Sixteen rounds of redesign on a small helical binder

The target is a DUF305 domain-containing protein from Acinetobacter, possibly just one domain of it. Nothing here was measured at the bench: the structures and the rankings are both computed, and whether any of these designs really binds is unknown.

Target sequence: MSEQQSATTSNSNDSSEFYSLSTRAYMELTSRMHADMQINYTGNADIDFMRGMIPHHQVVVDMAKVALKYGYDPEVRMLAKNMILAQDIDIKVINAWLKRHFL

The starting design is a 76-residue minibinder built from three helices.

Starting design: SDSSSSPFRRSLLRQQARLLERMESFFGKDDPEVRELIERAKEIVREAERNGPSEESLAALRKLLARILDRYLDRQ

Predicted starting complex, target first:
Amino acid sequence: MSEQQSATTSNSNDSSEFYSLSTRAYMELTSRMHADMQINYTGNADIDFMRGMIPHHQVVVDMAKVALKYGYDPEVRMLAKNMILAQDIDIKVINAWLKRHFL
Amino acid sequence: SDSSSSPFRRSLLRQQARLLERMESFFGKDDPEVRELIERAKEIVREAERNGPSEESLAALRKLLARILDRYLDRQ
């Protein structure tokens, strides 16, 4: 992508310019959560749980990645890495279950 | 000196050990490469339990768990 004029007009002109990059990333993820959490429920508690947990797990992964991109604290970073792994394992288990049930 | 006895690092070790147990149950006994990785991960858990987890041991364990997960994906 070529840069032409935008170097002189700041990259953002909204209230997000007053927040750090990490805060804006967390706010953007929160804005996406509402859409990603909307699923069509079937009335089957097992199916609805398994389908609904994928977007929940993805949000946790994305927040942990923001912490790893901008965060410095070694304990927070170690926790975030473990959380990504734990969510990825569960997503794999959930997807395998859905595949076995043709869902 | 390193704070290898940190309660936080011990909590992370317990979490990784629980993940290892779940992966061992989920992947079963049929893939000898997965079994070998699991046994190596168990050795790291036991050593870290005895000597206190370090950042290095927690990172090594996490990498082994990730490799087990990737191996399972490859067998799909």
């Amino acid at each position: 992508m070529s840069e032409q004029q935008s170097a002189t007009t700041s990259n953002s002109n909204d209230s997000s310019e007053f927040y750090s990059l990490s805060t804006r990333a967390y706010m953007e993820l929160t804005s996406r959560m509402h859409a990603d959490m909307q699923i069509n429920y079937t009335g089957n508690a097992d199916i609805d749980f398994m389908r609904g947990m994928i977007p929940h797990h993805q949000v946790v992964v994305d927040m942990a990645k923001v912490a790893l991109k901008y965060g410095y604290d070694p304990e927070v970073r170690m926790l975030a890495k473990n959380m990504i792994l734990a969510q990825d394992i569960d997503i794999k288990v959930i997807n395998a279950w859905l595949k076995r049930h043709f869902l | 000196s390193d704070s290898s006895s940190s309660p936080f690092r011990r909590s992370l070790l317990r979490q990784q050990a629980r993940l290892l147990e779940r992966m061992e149950s989920f992947f079963g006994k049929d893939d000898p490469e997965v079994r070998e990785l699991i046994e190596r991960a168990k050795e790291i858990v036991r050593e870290a339990e005895r000597n206190g987890p370090s950042e290095e041991s927690l990172a090594a364990l996490r990498k082994l768990l990730a490799r087990i997960l990737d191996r399972y994906l490859d067998r799909q």

In the model, the binder's first and third helices lie against a helical stretch of the target running from about Pro74 to Val93. On the first helix, Phe8 meets the target's Glu75 and Met78, Leu12 sits on Met78 and Leu79, and Gln16 hydrogen-bonds to Asn82. Further along, Leu19 nestles among Leu85, Ala86 and Ile89, Met23 touches Ile89, and Phe26 reaches Val93. On the third helix, Glu55 rests on Met78, Arg62 lies close to Lys81 despite their matching charges, and Leu65 meets Leu85. Leu69 covers Asp88, Ile89 and Lys92, while Tyr72 and Leu73 also lie against Lys92. Each round replaces one or more binder residues in the best design so far, the parent.

The first round makes Phe8→Tyr/Leu19→Phe/Ala66→Ser/Gln76→Asn. The variant ranks lower, so the starting design remains the parent. Phe8 and Leu19 both had firm nonpolar contacts, while Ala66 and Gln76 only grazed the target's Leu85 and Lys92. The model finds no reliable placement for the new side chains, so the contacts cannot say which replacement matters.

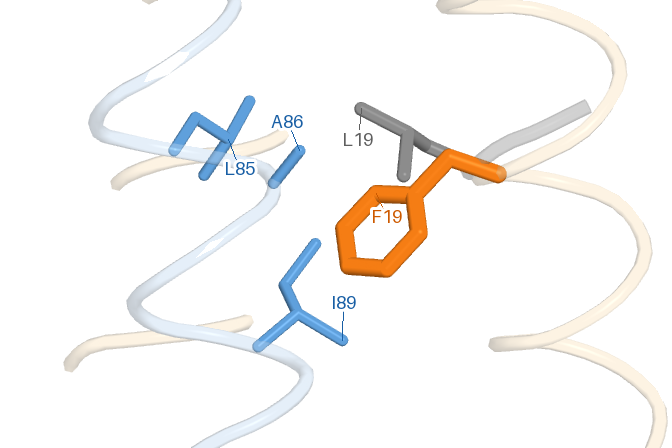
Leu19→Phe on the binder, laid onto the earlier design's pose, with the old side chain in gray, the new one in orange and the target's Leu85, Ala86 and Ile89 in blue. Dashes in these pictures mark polar contacts in a single prediction; a bond that most other predictions lack is treated as absent in the text.

Next comes Leu12→Lys/Leu19→Ala/Phe26→Ile/Glu55→Met. This also ranks lower, and the parent stays. Before the change, Leu12 covered the target's Met78 and Leu79, Leu19 filled the space by Leu85, Ala86 and Ile89, Phe26 touched Val93 and Glu55 lay on Met78. None of these contacts can be traced with confidence afterwards. A charged lysine probably suits the nonpolar Met78 and Leu79 poorly, but the four effects cannot be separated.

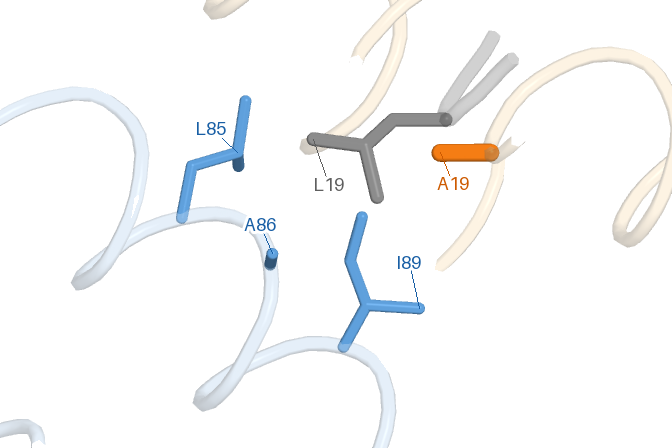
Leu19→Ala on the binder, near the target's Leu85, Ala86 and Ile89.

Leu19→Ala is then tried alone. It ranks lower, and the parent is kept. Here the result belongs to one position: alanine is much smaller than leucine, so it likely covers less of the target's Leu85, Ala86 and Ile89. The pose is too uncertain to show what replaces those contacts.

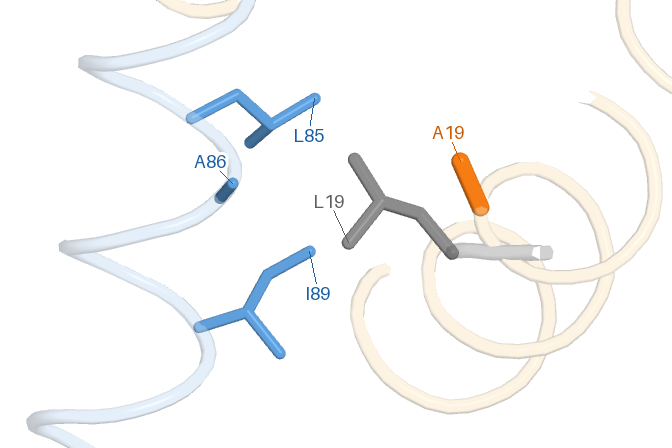
Leu19→Ala as a single replacement on the binder, with the target's Leu85, Ala86 and Ile89.

The following round makes Ala59→Glu on the third helix. It ranks higher and becomes the parent. Ala59 had no lasting contact with the target; Glu59 comes just within reach of Lys81, and the binder's Arg62 no longer crowds that lysine with its like charge. A negative side chain beside a positive one is a plausible source of the gain, though the new contact is light.

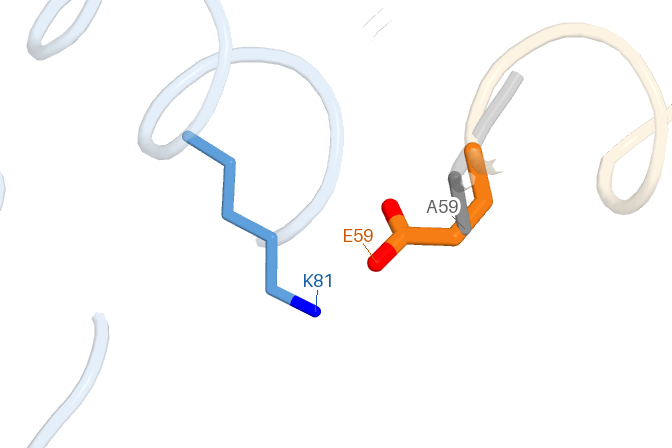
Ala59→Glu on the binder, beside the target's Lys81.

Phe8→Lys is the next replacement. It ranks far lower, leaving the Glu59 design as parent. Phe8 had been lying on the target's Glu75 and Met78, and Lys8 has no dependable placement. Lysine could in principle attract Glu75, but that evidently does not make up for the loss of a large nonpolar ring, which probably matters more next to Met78.

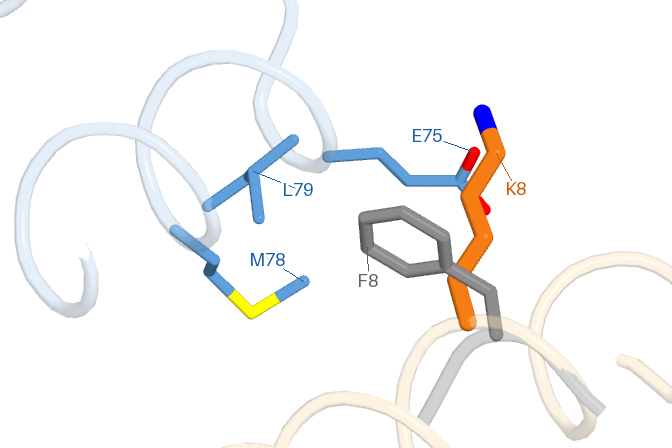
Phe8→Lys on the binder, laid onto the earlier design's pose, with the target's Glu75, Met78 and Leu79.

Leu12→Ala follows. The variant ranks far lower, and the parent is unchanged. Leu12 sat on the target's Met78 and Leu79, and trimming it to alanine removes most of its nonpolar bulk, the likeliest reason for the drop. The predicted pose is no longer trustworthy.

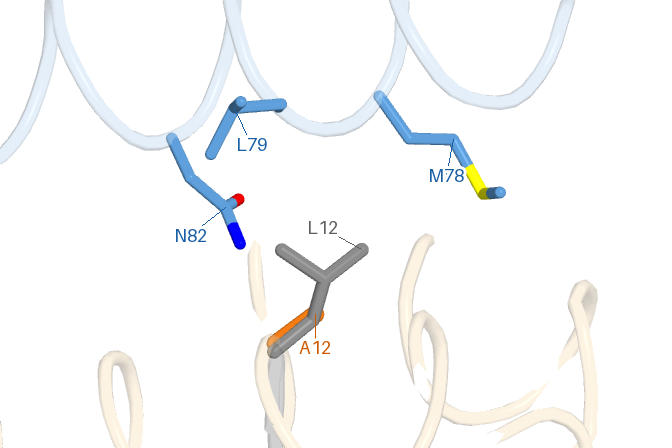
Leu12→Ala on the binder, laid onto the earlier design's pose, with the target's Met78, Leu79 and Asn82.

Arg62→Phe comes next. It ranks higher and is carried forward. Arg62 touched only the target's Lys81; Phe62 keeps that contact and adds Met78 and Leu85. Elsewhere, the binder's Arg9 forms a salt bridge with Glu75, the backbone of Leu12 hydrogen-bonds to Asn82, and Glu55 shifts from Met78 to Pro74, while Leu19 lets go of Ile89. A nonpolar ring probably suits Met78 and Leu85 better than a charged arginine does.

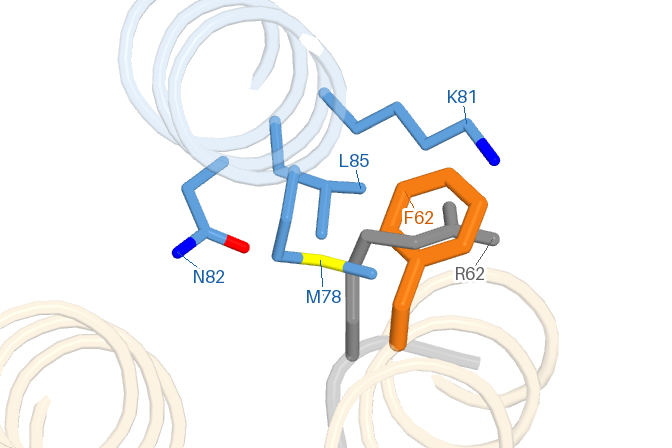
Arg62→Phe on the binder, with the target's Met78, Lys81, Asn82 and Leu85.

The next set is Leu12→Ser/Gln15→Trp/Leu69→Tyr. It ranks far lower, and the Phe62 design remains the parent. In that parent, Leu12 covers the target's Glu75, Met78 and Leu79, Gln15 hydrogen-bonds to Asn82, and Leu69 lightly touches Leu85, Asp88 and Ile89. No clear pose survives. Serine is small and polar, so losing Leu12's nonpolar contact may contribute, as with alanine there, but the three replacements were not tested apart.

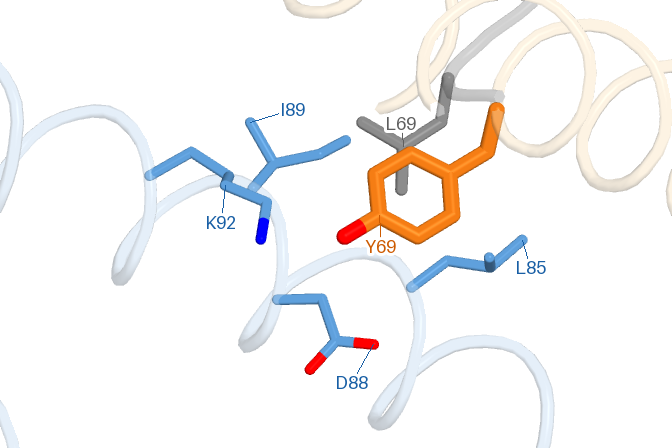
Leu69→Tyr on the binder, with the target's Leu85, Asp88, Ile89 and Lys92.

Leu19→Ile is tried on its own. It ranks level with the parent and is not carried forward. Ile19 still covers the target's Leu85 and Ala86 and adds Asn82, which Gln15 now touches too, while the backbone hydrogen bond from Leu12 to Asn82 disappears. Isoleucine and leucine are equally nonpolar and alike in size, which fits the even result.

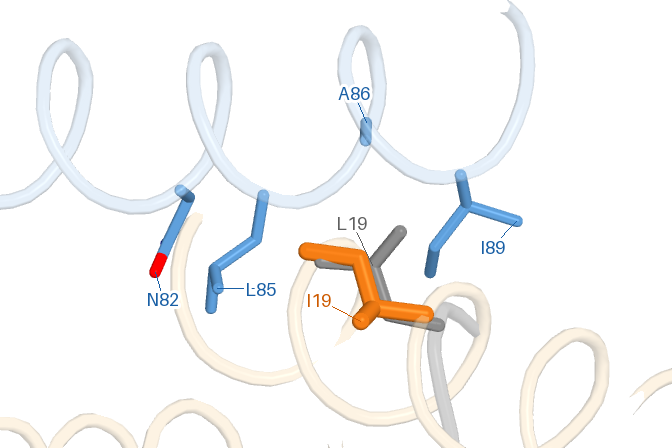
Leu19→Ile on the binder, with the target's Asn82, Leu85, Ala86 and Ile89.

Now four replacements arrive together: Leu19→Lys/Leu58→Asp/Glu59→Gly/Leu73→Met. The variant ranks far lower, and the parent holds. Leu19 had covered the target's Leu85 and Ala86, Leu58 had touched Met78, Glu59 had paired with Lys81 as well as touching Met78, and Leu73 had rested on Lys92. The new contacts cannot be read. Glycine has no side chain with which to keep the Lys81 salt bridge, one likely loss among several.

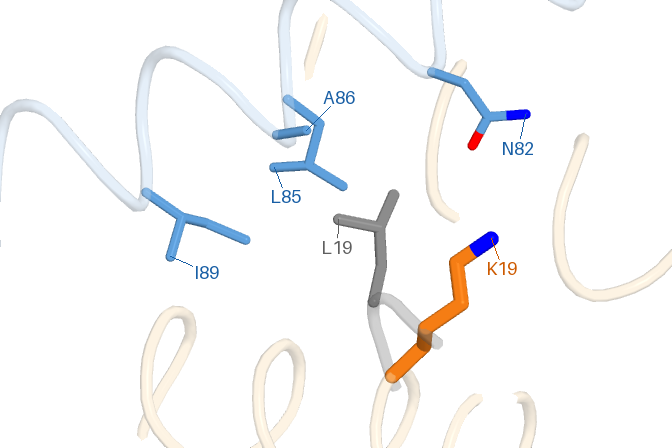
Leu19→Lys on the binder, with the target's Asn82, Leu85, Ala86 and Ile89.

Ser6→Arg/Glu36→Ala/Leu73→Asp is the next combination. It ranks higher and becomes the parent. Ser6 had only brushed the target's Glu75, and Arg6 has no lasting contact; position 36 touches nothing before or after. At position 73, a nonpolar contact with Lys92 becomes a salt bridge, an opposite-charge pairing that may help. Other contacts shift as well: Ser5 hydrogen-bonds to Glu75, Leu19 regains Ile89 and Leu69 reaches Leu85, while Arg9 loses its salt bridge and Glu59 and Phe62 leave Met78. The gain cannot be assigned to one replacement.

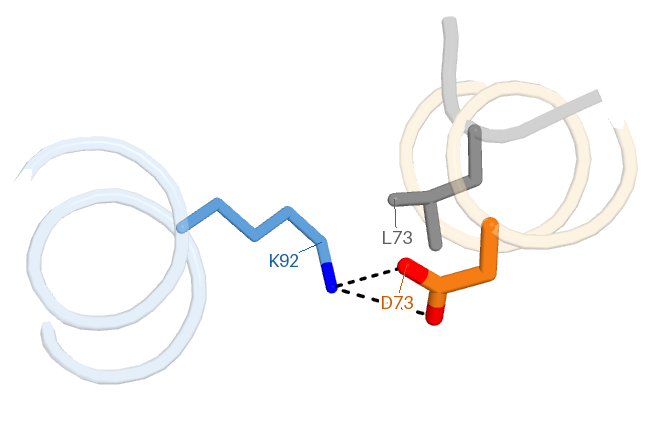
Leu73→Asp on the binder, beside the target's Lys92.

The round after that makes Leu19→Tyr/Arg22→Tyr/Phe62→Glu/Gln76→Arg. It ranks far lower, and the parent stays. Leu19 had covered the target's Leu85, Ala86 and Ile89, Arg22 had touched Ile89 and paired with Asp90, Phe62 had lain on Lys81 and Leu85, and Gln76 had grazed Lys99. The new arrangement is unclear. Uncharged tyrosine cannot replace Arg22's salt bridge, which may be part of the cost.

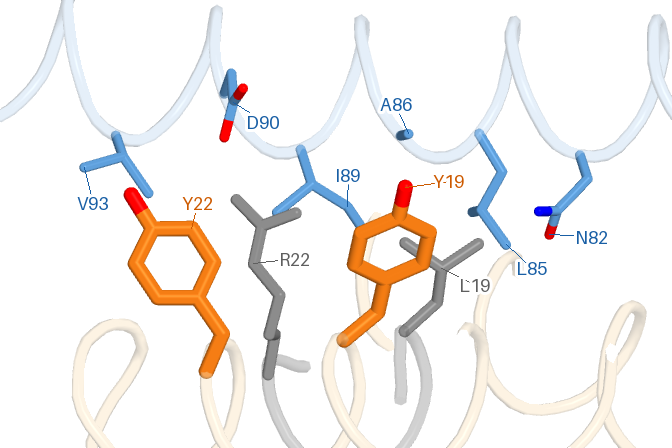
Leu19→Tyr and Arg22→Tyr on the binder, with the target's Asn82, Leu85, Ala86, Ile89, Asp90 and Val93.

Gln15→Ala/Leu19→Val/Phe62→Trp follows. This ranks far lower, with no change of parent, although the pose is readable. Trp62 keeps the target's Lys81 and Leu85, and Val19 keeps Ala86 and Ile89 but gives up Leu85. Ala15 cannot make Gln15's side-chain hydrogen bond to Asn82. Leu12's backbone bond to Asn82 and Leu69's contact with Leu85 go too. Thinner contact around Asn82 and Leu85 may explain some of the fall, though its size is surprising.

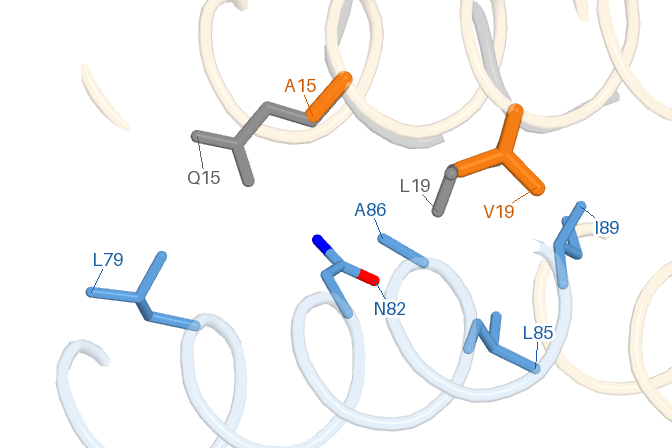
Leu19→Val and Gln15→Ala on the binder, with the target's Leu79, Asn82, Leu85, Ala86 and Ile89.

Met23→Tyr is a single replacement on the first helix. It ranks lower, so the parent is retained. Tyr23 keeps Met23's contact with the target's Ile89, adds Leu85 and hydrogen-bonds to Leu85's backbone. Yet Leu19 loses Ile89 and Leu69 loses Leu85. The bulkier ring may disturb its neighbors, costing more than it brings.

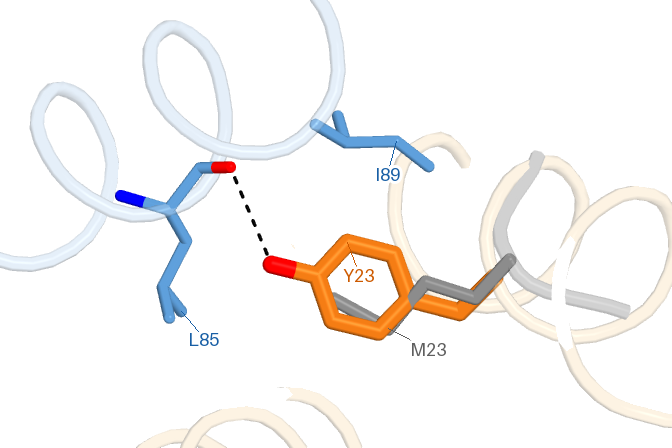
Met23→Tyr on the binder, with the target's Leu85 and Ile89.

Ser11→Phe/Met23→Val/Glu55→Leu/Ala60→Glu comes next. It ranks higher and becomes the parent. Phe11 lightly meets the target's Leu79, where Ser11 had no lasting contact. Val23 still touches Ile89, Leu55 still touches Pro74, and position 60 stays clear of the target. Arg9 regains its salt bridge with Glu75, Gln15 now also lies against Asn82, and Leu69 trades Leu85 for Asp88. Leucine is a natural nonpolar partner for proline, but the contacts do not isolate the source of the gain.

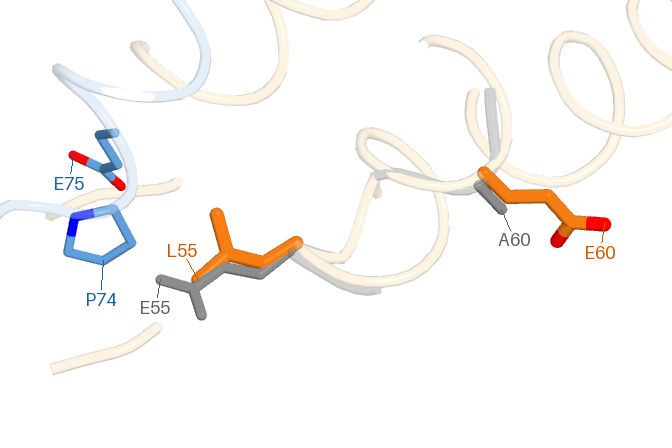
Glu55→Leu and Ala60→Glu on the binder, with the target's Pro74 and Glu75.

Ser5→Arg is tried next. It ranks level with the parent and is not adopted. Ser5's hydrogen bond to the target's Glu75 is gone, and Arg5 finds no lasting contact despite its opposite charge. That bond probably adds little to the predicted ranking.

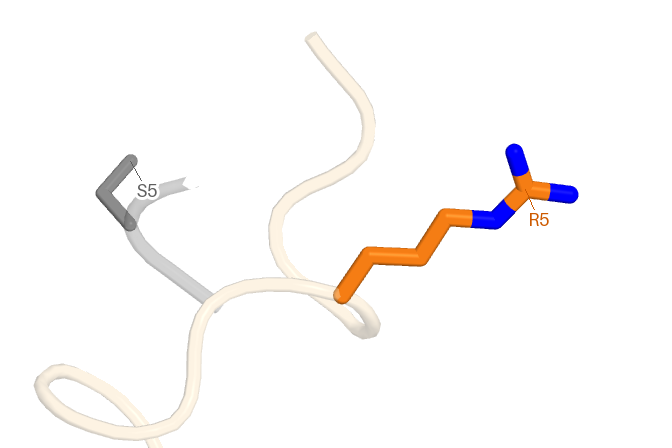
Ser5→Arg, with the old binder laid onto the new pose and no target residue close enough to be drawn.

The overall best is therefore the design from the round with Phe11, Val23, Leu55 and Glu60. It ranks far higher than the starting design, and its predicted interface is confident.

Final design: SDSSSRPFRRFLLRQQARLLERVESFFGKDDPEVRALIERAKEIVREAERNGPSLESLEELFKLLARILDRYDDRQ

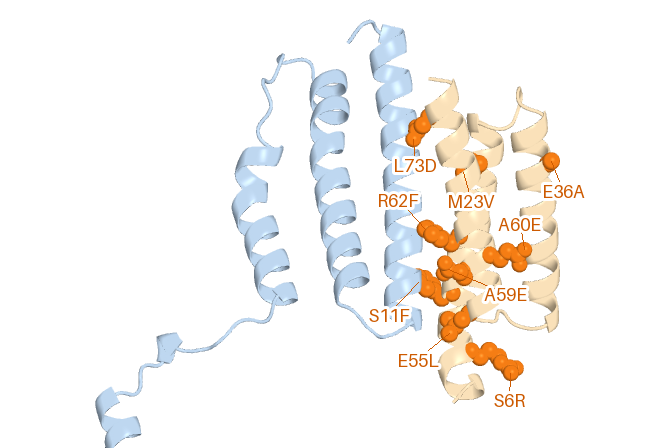
The whole final complex, with the target in pale blue, the binder in pale orange and the side chains that differ from the start as orange spheres.

What this target wants, as far as the predictions go, is a nonpolar ridge on the first helix with well-placed charges around it. They favor a large nonpolar ring at position 8, against the target's Glu75 and Met78, and leucine at 12, against Met78 and Leu79; lysine at 8 and alanine at 12 each fall far behind when tried alone. Position 19 wants a leucine-sized nonpolar side chain for Leu85, Ala86 and Ile89: isoleucine holds level, alanine loses, and the other choices there were tested only in company. At position 23, tyrosine is best avoided, while valine is acceptable within a successful set.

On the third helix, phenylalanine at 62 is favored over arginine, spanning Lys81 and Leu85. Tryptophan and glutamate there appear only in losing combinations, so their own effects stay open. Glutamate at 59 suits Lys81, and aspartate at 73 may suit Lys92, though its gain came with other replacements. Leucine at 55 against Pro74 carries the same doubt. Keeping Gln15 near Asn82 and Arg22 paired with Asp90 looks prudent, but neither was tested alone. The clearest things to avoid are shrinking the side chains at 12 and 19 and putting a charge in place of Phe8.